User: How does this starting nanobody sit on its target, glucokinase from Thermotoga maritima?

Target: MPKLKLIGVDLGGTTFSVGLVSEDGKILKKVTRDTLVENGKEDVIRRIAETILEVSDGEEAPYVGIGSPGSIDRENGIVRFSPNFPDWHNVPLTDELAKRTGKKVFLENDANAFVLGEKWFGAGRGHDHIVALTLGTGIGGGVVTHGYLLTGRDGIGAELGHVVVEPNGPMCNCGTRGCLEAVASATAIRRFLREGYKKYHSSLVYKLAGSPEKADAKHLFDAARQGDRFALMIRDRVVDALARAVAGYIHIFNPEIVIIGGGISRAGEILFGPLREKVVDYIMPSFVGTYEVVASPLVEDAGILGAASIIKERIGG

Nanobody: EVQLVESGGGLVQPGGSLRLSCAASGFTFSYYDMYWVRQAPGKGLEWVSEISTDSGYTKYPDSVKGRFTISRDNAKNTLYLQMNSLRPEDTAVYYCAREEYDWESGEYTPDYRGQGTLVTVSS

The two are predicted to dock like this:
């Protein structure tokens, strides 16, 4: 029997990507387009549908998985709202795309799609109890427990980036203080680096970046590897925040594996070494040795693979 | 809740010395630059000293430079101000303050402060 191909759509506010994916997670073709949200939702939906058809031309690919930012109704395939799409209110995305493509379309939140991508194609393979974080502009998270995606009563569960890790800490865009996202995201790191320039302008971070406005997580970790005092101070704050959050997830979910993706996870052992050590400081002794903390292997492909994995989750494989 | 509890104030003669302490709790003290500010009777708040998280940077206005020394002990969550050669114009309520990042403006301000400790320099 010929193997079916999977179509993954990684929908973002700036760009969207559509990938043709083999059943074992190999990306066979990928097309990226500007989302052009300002042109209106009909234009966005039309261009996604056109791209789906382009990517799948000549292929046996009857199913589409879509990872979307924001609040979604996964049962009915509706995007309720998203900050990335200000004019989107209860958009029947799967129905609109099915009409235009002739394909069966499944929708999931982008952070939940990430943990599903890890379950089906990444470091979560063979595990029924997975916690996943993506450390990017914000912090998204997802949980698989007993082999199933954790969604909560209203489908909005597993907001892992919004656990409070610094009491009375930095303000978060969600309206609270000290969320993991407010300390450990790429945005948080850029903010710390911009704020620190007045007092730490001699730091290697700024030499590597060329200016405080250009300083980012890459410059932070490069400087930290070279022993820069200011870079290590910020790295330690990020590690402590992550360790506190991960310890909480370990206690609540008893996971086999904690997977950390997104751009910041590319820092490697300058981040993961101290993180693994610090987690032990915050967990009950009974949890020592019950979990692994690893970088996501999916890297750039995580969005498309996450979206494609929705298909595997909904139809069993 | 952020708590900053100042102590060590009192009455002292001109030329005398005092050491103020500030006990911090409710936040990760070592992550924040700290300040001393003061308010003389009928006056606004005046910045008195600033210290970075690692004590590698300190700053003083000309009015107190050379007489006051800020320090911190991150292991004890405590901020200090050593005040020497005190003058009658140093009479004020002294507050320790934590730097606050205002997300809306994108700037730090010293918005958190304690109840203060009164320093009176008088014959």
């Amino acid at each position: 029997m010929p193997k079916l191909k999977l179509i993954g759509v990684d929908l973002g506010g700036t760009t969207f990507s559509v990938g043709l994916v083999s059943e074992d997670g190999k990306i066979l073709k990928k097309v990226t387009r500007d989302t052009l949200v300002e042109n209106g939702k009909e234009d966005v939906i039309r261009r996604i549908a056109e791209t789906i058809l382009e990517v799948s031309d000549g292929e046996e690919a009857p199913y589409v998985g879509i990872g979307s930012p924001g609040s979604i109704d996964r049962e009915n395939g509706i995007v309720r709202f998203s900050p990335n799409f200000p004019d989107w209110h209860n958009v029947p995305l799967t129905d609109e795309l099915a009409k235009r493509t002739g394909k069966k379309v499944f929708l999931e939140n982008d952070a939940n799609a990430f943990v599903l991508g890890e379950k089906w194609f990444g470091a979560g393979r063979g595990h029924d109890h997975i916690v996943a974080l993506t450390l990017g502009t914000g912090i998204g998270g997802g949980v698989v427990t007993h082999g199933y995606l954790l969604t909560g009563r209203d489908g909005i569960g597993a907001e892992l980036g919004h656990v409070v890790v610094e009491p009375n800490g930095p303000m978060c865009n969600c309206g609270t203080r000290g969320c993991l996202e407010a300390v450990a995201s790429a945005t948080a790191i850029r903010r710390f680096l911009r704020e620190g320039y007045k007092k730490y302008h001699s730091s290697l971070v700024y030499k590597l970046a060329g200016s405080p406005e250009k300083a980012d997580a890459k410059h932070l970790f490069d400087a930290a590897r070279q022993g820069d005092r200011f870079a290590l101070m910020i790295r330690d704050r990020v590690v402590d925040a992550l360790a506190r959050a991960v310890a909480g997830y370990i206690h609540i979910f008893n996971p086999e594996i904690v997977i950390i993706g997104g751009g910041i996870s590319r820092a490697g052992e300058i981040l993961f070494g101290p993180l693994r050590e610090k987690v032990v400081d915050y967990i009950m002794p009974s949890f020592v040795g019950t979990y692994e903390v690893v970088a996501s292997p999916l890297v750039e492909d995580a969005g498309i693979l996450g979206a494609a994995s929705i298909i595997k989750e909904r139809i069993g494989g | 809740e952020v708590q900053l509890v100042e102590s060590g104030g009192g009455l002292v003669q001109p030329g005398g010395s005092l050491r103020l302490s500030c006990a911090a709790s409710g936040f990760t003290f070592s992550y924040y630059d700290m300040y001393w500010v003061r308010q003389a009777p009928g006056k606004g708040l005046e910045w008195v000293s600033e210290i970075s998280t690692d004590s590698g940077y300190t700053k003083y206005p000309d009015s107190v430079k050379g007489r006051f020394t800020i320090s911190r002990d991150n292991a004890k969550n405590t901020l200090y101000l050593q005040m020497n050669s005190l003058r009658p114009e140093d009479t004020a309520v002294y507050y320790c303050a934590r730097e606050e990042y205002d997300w809306e403006s994108g700037e730090y301000t010293p918005d958190y402060r304690g109840q203060g400790t009164l320093v009176t320099v008088s014959s």

Expert: It has no reliably predicted placement, so its contacts are unknown. Every structure and binding change here is computed, not measured. Residues are numbered sequentially along each chain, without an antibody scheme. Each trial mutates the parent sequence, meaning the best binder so far.

User: What do Y31S in CDR1, and E100S and P110F in CDR3, do?

Expert: The mutant is predicted to bind more weakly. It still lacks a dependable pose, so no contact explains the loss.

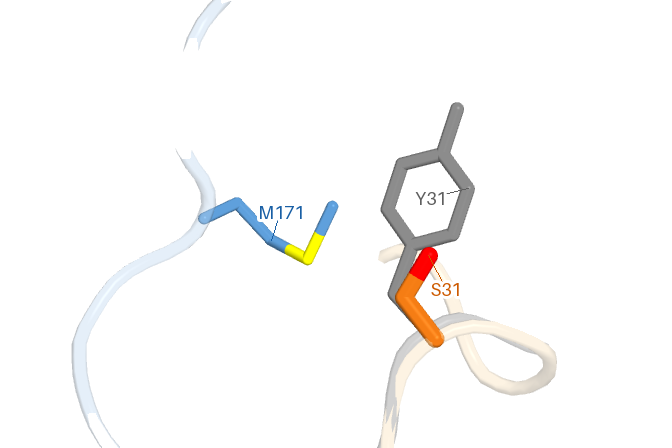
Y31S with target M171, the old binder overlaid on the new pose (old side chain gray, new orange, target blue). These views use one predicted model apiece and draw its polar contacts as dashes; the text follows the consensus of the predictions, so the two can differ.

User: What about Y31Q, Y32R, D54Q, R98Q and Y112Q, across all three CDRs?

Expert: The modelled interaction is essentially unchanged and the placement remains uncertain. The starting design stays as the parent sequence.

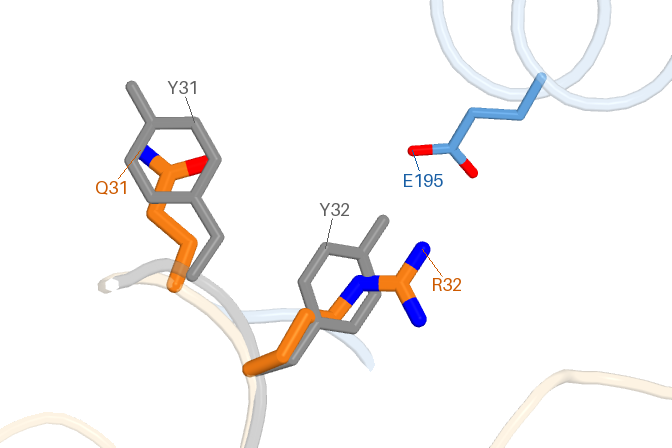
Y32R and Y31Q, overlaid on the new pose, with target E195.

User: And Y32H, T53I and Y108H, one in each CDR?

Expert: Weaker binding is predicted, again without a trustworthy pose to interpret. These mutations are dropped.

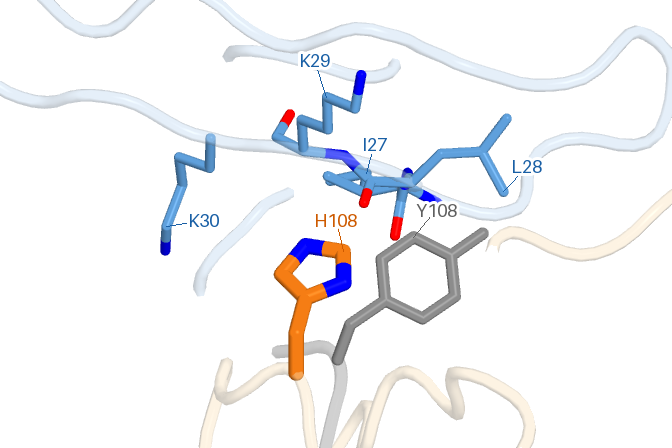
Y108H, overlaid on the new pose, with target I27, L28, K29 and K30.

User: Suppose Y31W comes with E100S, W103E, E104S and P110F in CDR3?

Expert: This design is predicted to bind more tightly and becomes the parent sequence. It now has a defined pose, with W31 lying against target E166, D236, R237 and D240. Binder E103 forms a salt bridge with target R194, though near the like-charged E195, while S100, S104 and F110 make no consistent contact. The broad tryptophan ring may anchor CDR1 across those charged side chains, but the trial doesn't isolate it.

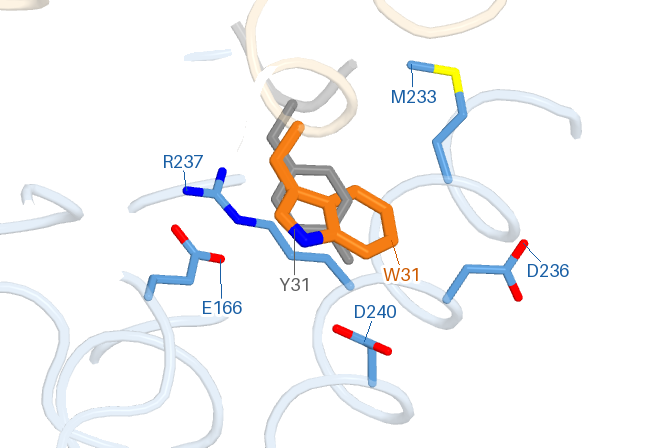
Y31W with target E166, M233, D236, R237 and D240.

User: What happens with S30R and D33F in CDR1, plus S100D?

Expert: Neither serine has a lasting contact, while D33 pairs with target K199. The modelled interaction gets much weaker, and the set is discarded. The pose becomes uncertain, plausibly because phenylalanine cannot replace the carboxylate that balances the lysine's charge.

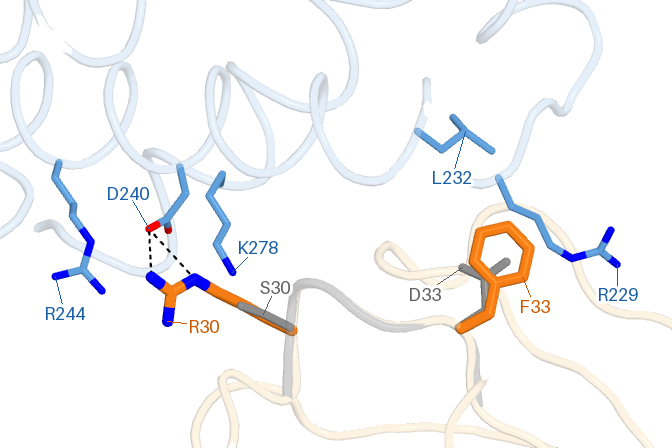
D33F and S30R, overlaid on the new pose, with target R229, L232, D240, R244 and K278.

User: And S30R and S100D with S55E in CDR2?

Expert: None of these serines engages the target steadily. Tighter binding is predicted, so all three mutations carry forward. R30 makes a salt bridge with target D240, despite the positive R244 and K278 nearby. D100 only grazes target R177, and E55 finds no partner. Binder Y32 gains a hydrogen bond to target R237, and binder Y57 meets target K199.

The new salt bridge is a likely contributor. Since S30R and S100D are tolerated here, D33F also looks responsible for the previous loss.

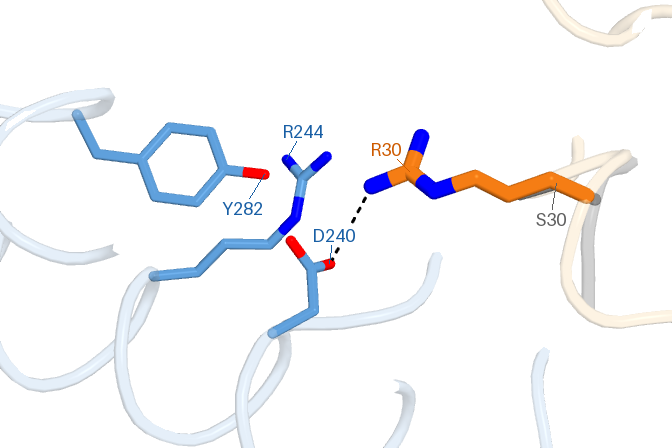
S30R with target D240, R244 and Y282.

User: How about T28I in CDR1, with the reversion E55S?

Expert: T28 just brushes target loop residues E166 and P167, and E55 has no steady partner. The modelled interaction gets slightly stronger, giving a new parent sequence. I28 rests more fully on both loop residues, while S55 stays unengaged. A larger nonpolar side chain probably suits the proline ring, though the reversion may contribute.

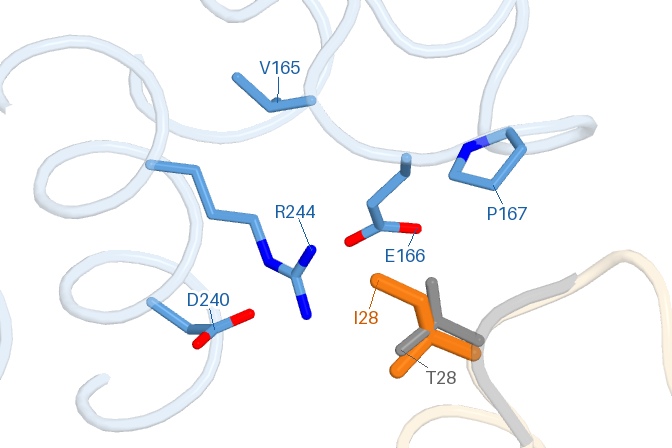
T28I with target V165, E166, P167, D240 and R244.

User: What does S52R do alone?

Expert: S52, in CDR2, sits against target Y200. With arginine, the nanobody is predicted to bind far more weakly, so serine stays. No reliable pose remains, suggesting that this spot cannot accommodate a long, positive side chain so near target K199.

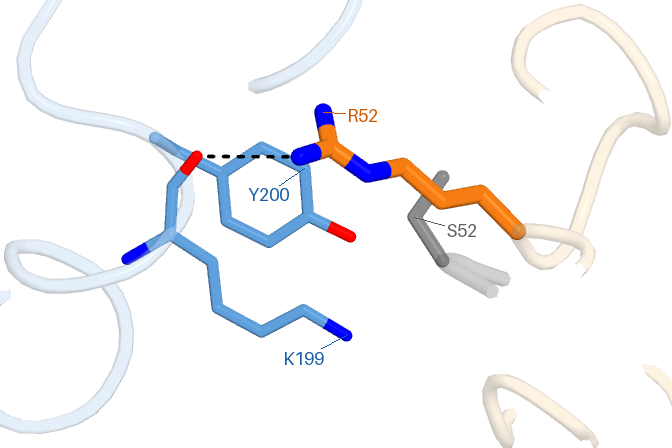
S52R with target K199 and Y200.

User: What of I28V, with T53L and K59E in CDR2?

Expert: I28 contacts target E166 and P167, T53 contacts target M233, and K59 touches nothing consistently. Predicted binding hardly moves, and the parent sequence stands. V28 keeps only E166, L53 still meets M233, and E59 is unengaged. Binder E103 gains a salt bridge to target R194, while binder Y32 loses its hydrogen bond, so gains and losses may cancel.

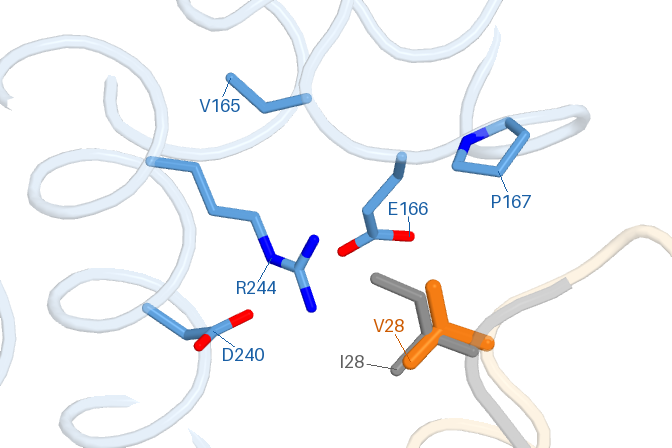
I28V with target V165, E166, P167, D240 and R244.

User: And T53V by itself, at that contact with target M233?

Expert: The modelled interaction stays about level, so the mutation isn't kept. Valine, similar in shape to threonine, also leans on M233, suggesting the hydroxyl matters little. Binder E103 and E107 gain salt bridges to target R194 and K198, respectively, so extra ion pairs need not improve a prediction.

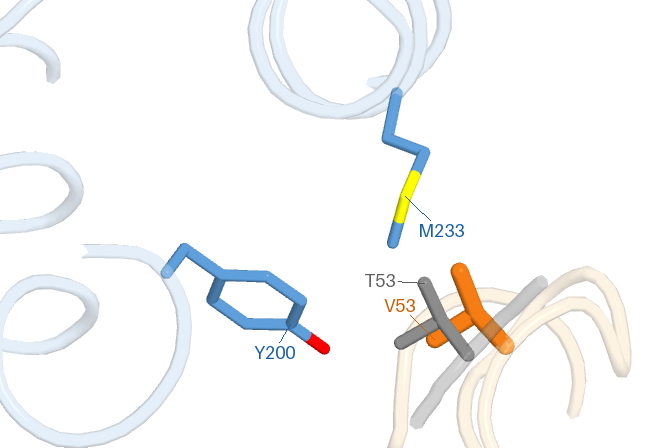
T53V with target Y200 and M233.

User: What does S52N do where serine meets target Y200?

Expert: It is predicted to bind more tightly and joins the parent sequence. N52 hydrogen-bonds to Y200, binder Y108 settles against target K199, and binder T53 eases away from target M233. Asparagine's neutral amide probably reaches a partner that serine misses, without arginine's bulk or charge.

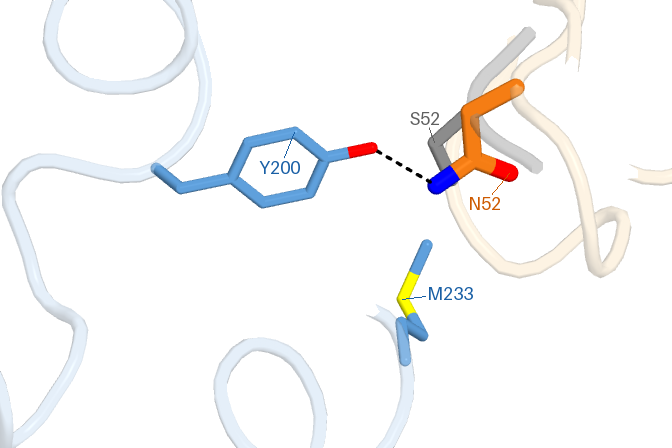
S52N with target Y200 and M233.

User: How do G26L, I28K and R30Y fare together in CDR1?

Expert: G26 has a backbone hydrogen bond to target N168, I28 lies on target E166 and P167, and R30 pairs with target D240. Much weaker binding is predicted, and the set is dropped. The placement is no longer dependable. Leucine may distort the backbone, lysine adds charge at a packing site, and tyrosine cannot form the salt bridge, but their effects can't be separated.

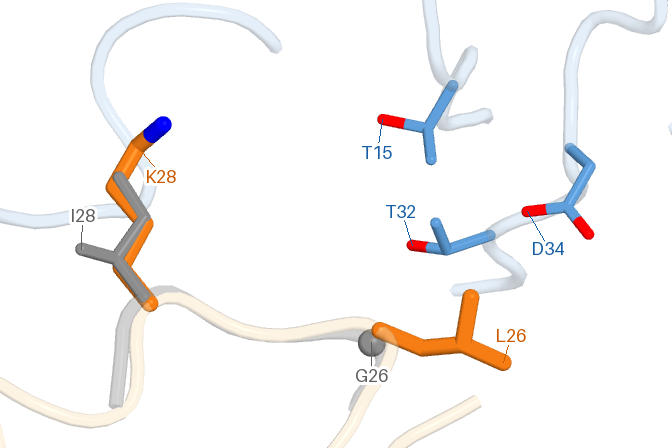
I28K and G26L, overlaid on the new pose, with target T15, T32 and D34.

User: And I28D alone, where isoleucine lies on that target loop?

Expert: The modelled interaction gets slightly weaker, so I28 remains. D28 makes a salt bridge with target R244 but sits near the negative target D240. Repulsion and lost loop packing seem to just outweigh the new pair.

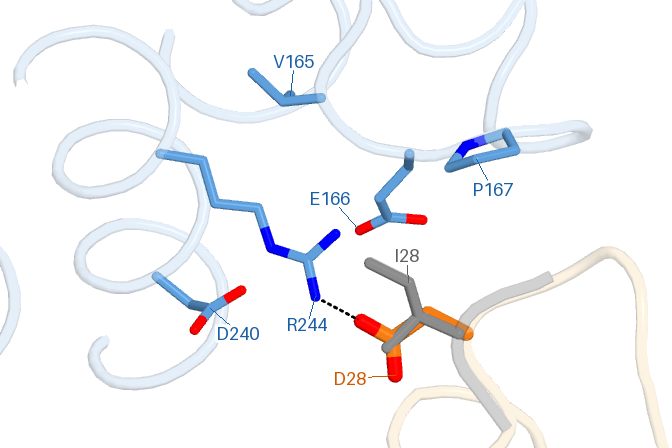
I28D with target V165, E166, P167, D240 and R244.

User: What about N52S, T53V and D100E?

Expert: N52 hydrogen-bonds to target Y200, T53 skims target M233, and D100 now has no stable contact. The mutant is predicted to bind slightly more weakly and isn't adopted. S52 touches Y200 without the hydrogen bond, and V53 rests on M233. E100 pairs with target R177, and binder Y35 hydrogen-bonds to target K199. Losing asparagine's bond probably costs more than these additions return, consistent with S52N alone.

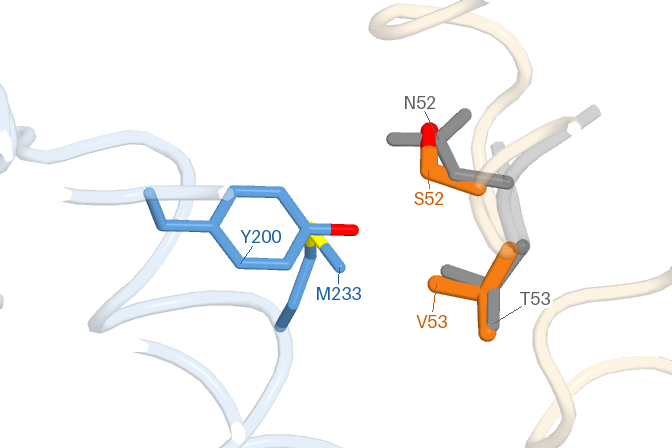
N52S and T53V with target Y200 and M233.

User: Which design comes out best overall?

Expert: The one from the S52N trial, which is predicted to bind far more tightly than the start, with moderate confidence in its interface. Its net mutations are T28I, S30R, Y31W, S52N, E100D, W103E, E104S and P110F.

Final sequence: EVQLVESGGGLVQPGGSLRLSCAASGFIFRWYDMYWVRQAPGKGLEWVSEINTDSGYTKYPDSVKGRFTISRDNAKNTLYLQMNSLRPEDTAVYYCAREDYDESSGEYTFDYRGQGTLVTVSS

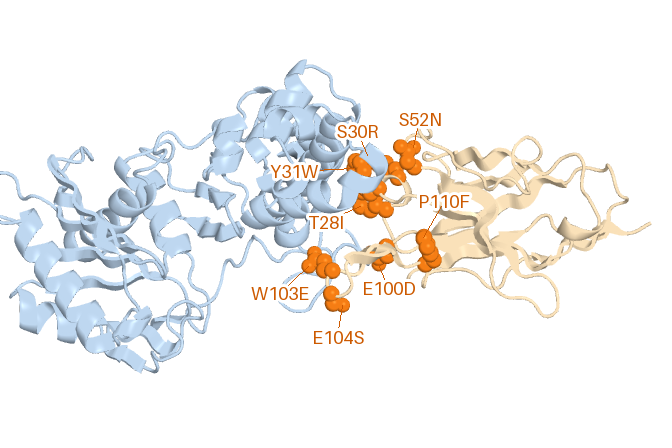
The final complex, target pale blue and binder pale orange, with side chains that differ from the start as orange spheres.

User: So what does this target want from a binder?

Expert: In CDR1, the predictions favor a nonpolar side chain at 28 against target E166 and P167, arginine at 30 for target D240, and tryptophan at 31 across target D236, R237 and D240. Binder G26 adds a backbone bond to target N168. Support for these comes mostly from combined mutations.

The clearest single gain is a compact, neutral amide at 52 that hydrogen-bonds to target Y200. Acidic binder residues D33, E50 and E99 surround target K199, and binder D54 pairs with target R229. In CDR3, the aromatic Y101 and Y108 lie on target E195 and K199. Position 53 accepts threonine, valine or apparently leucine.

The predictions argue against arginine at 52, and probably against charge at 28 or removing the salt bridges at 30 and 33. They also disfavor trading existing packing or hydrogen bonds for an extra ion pair.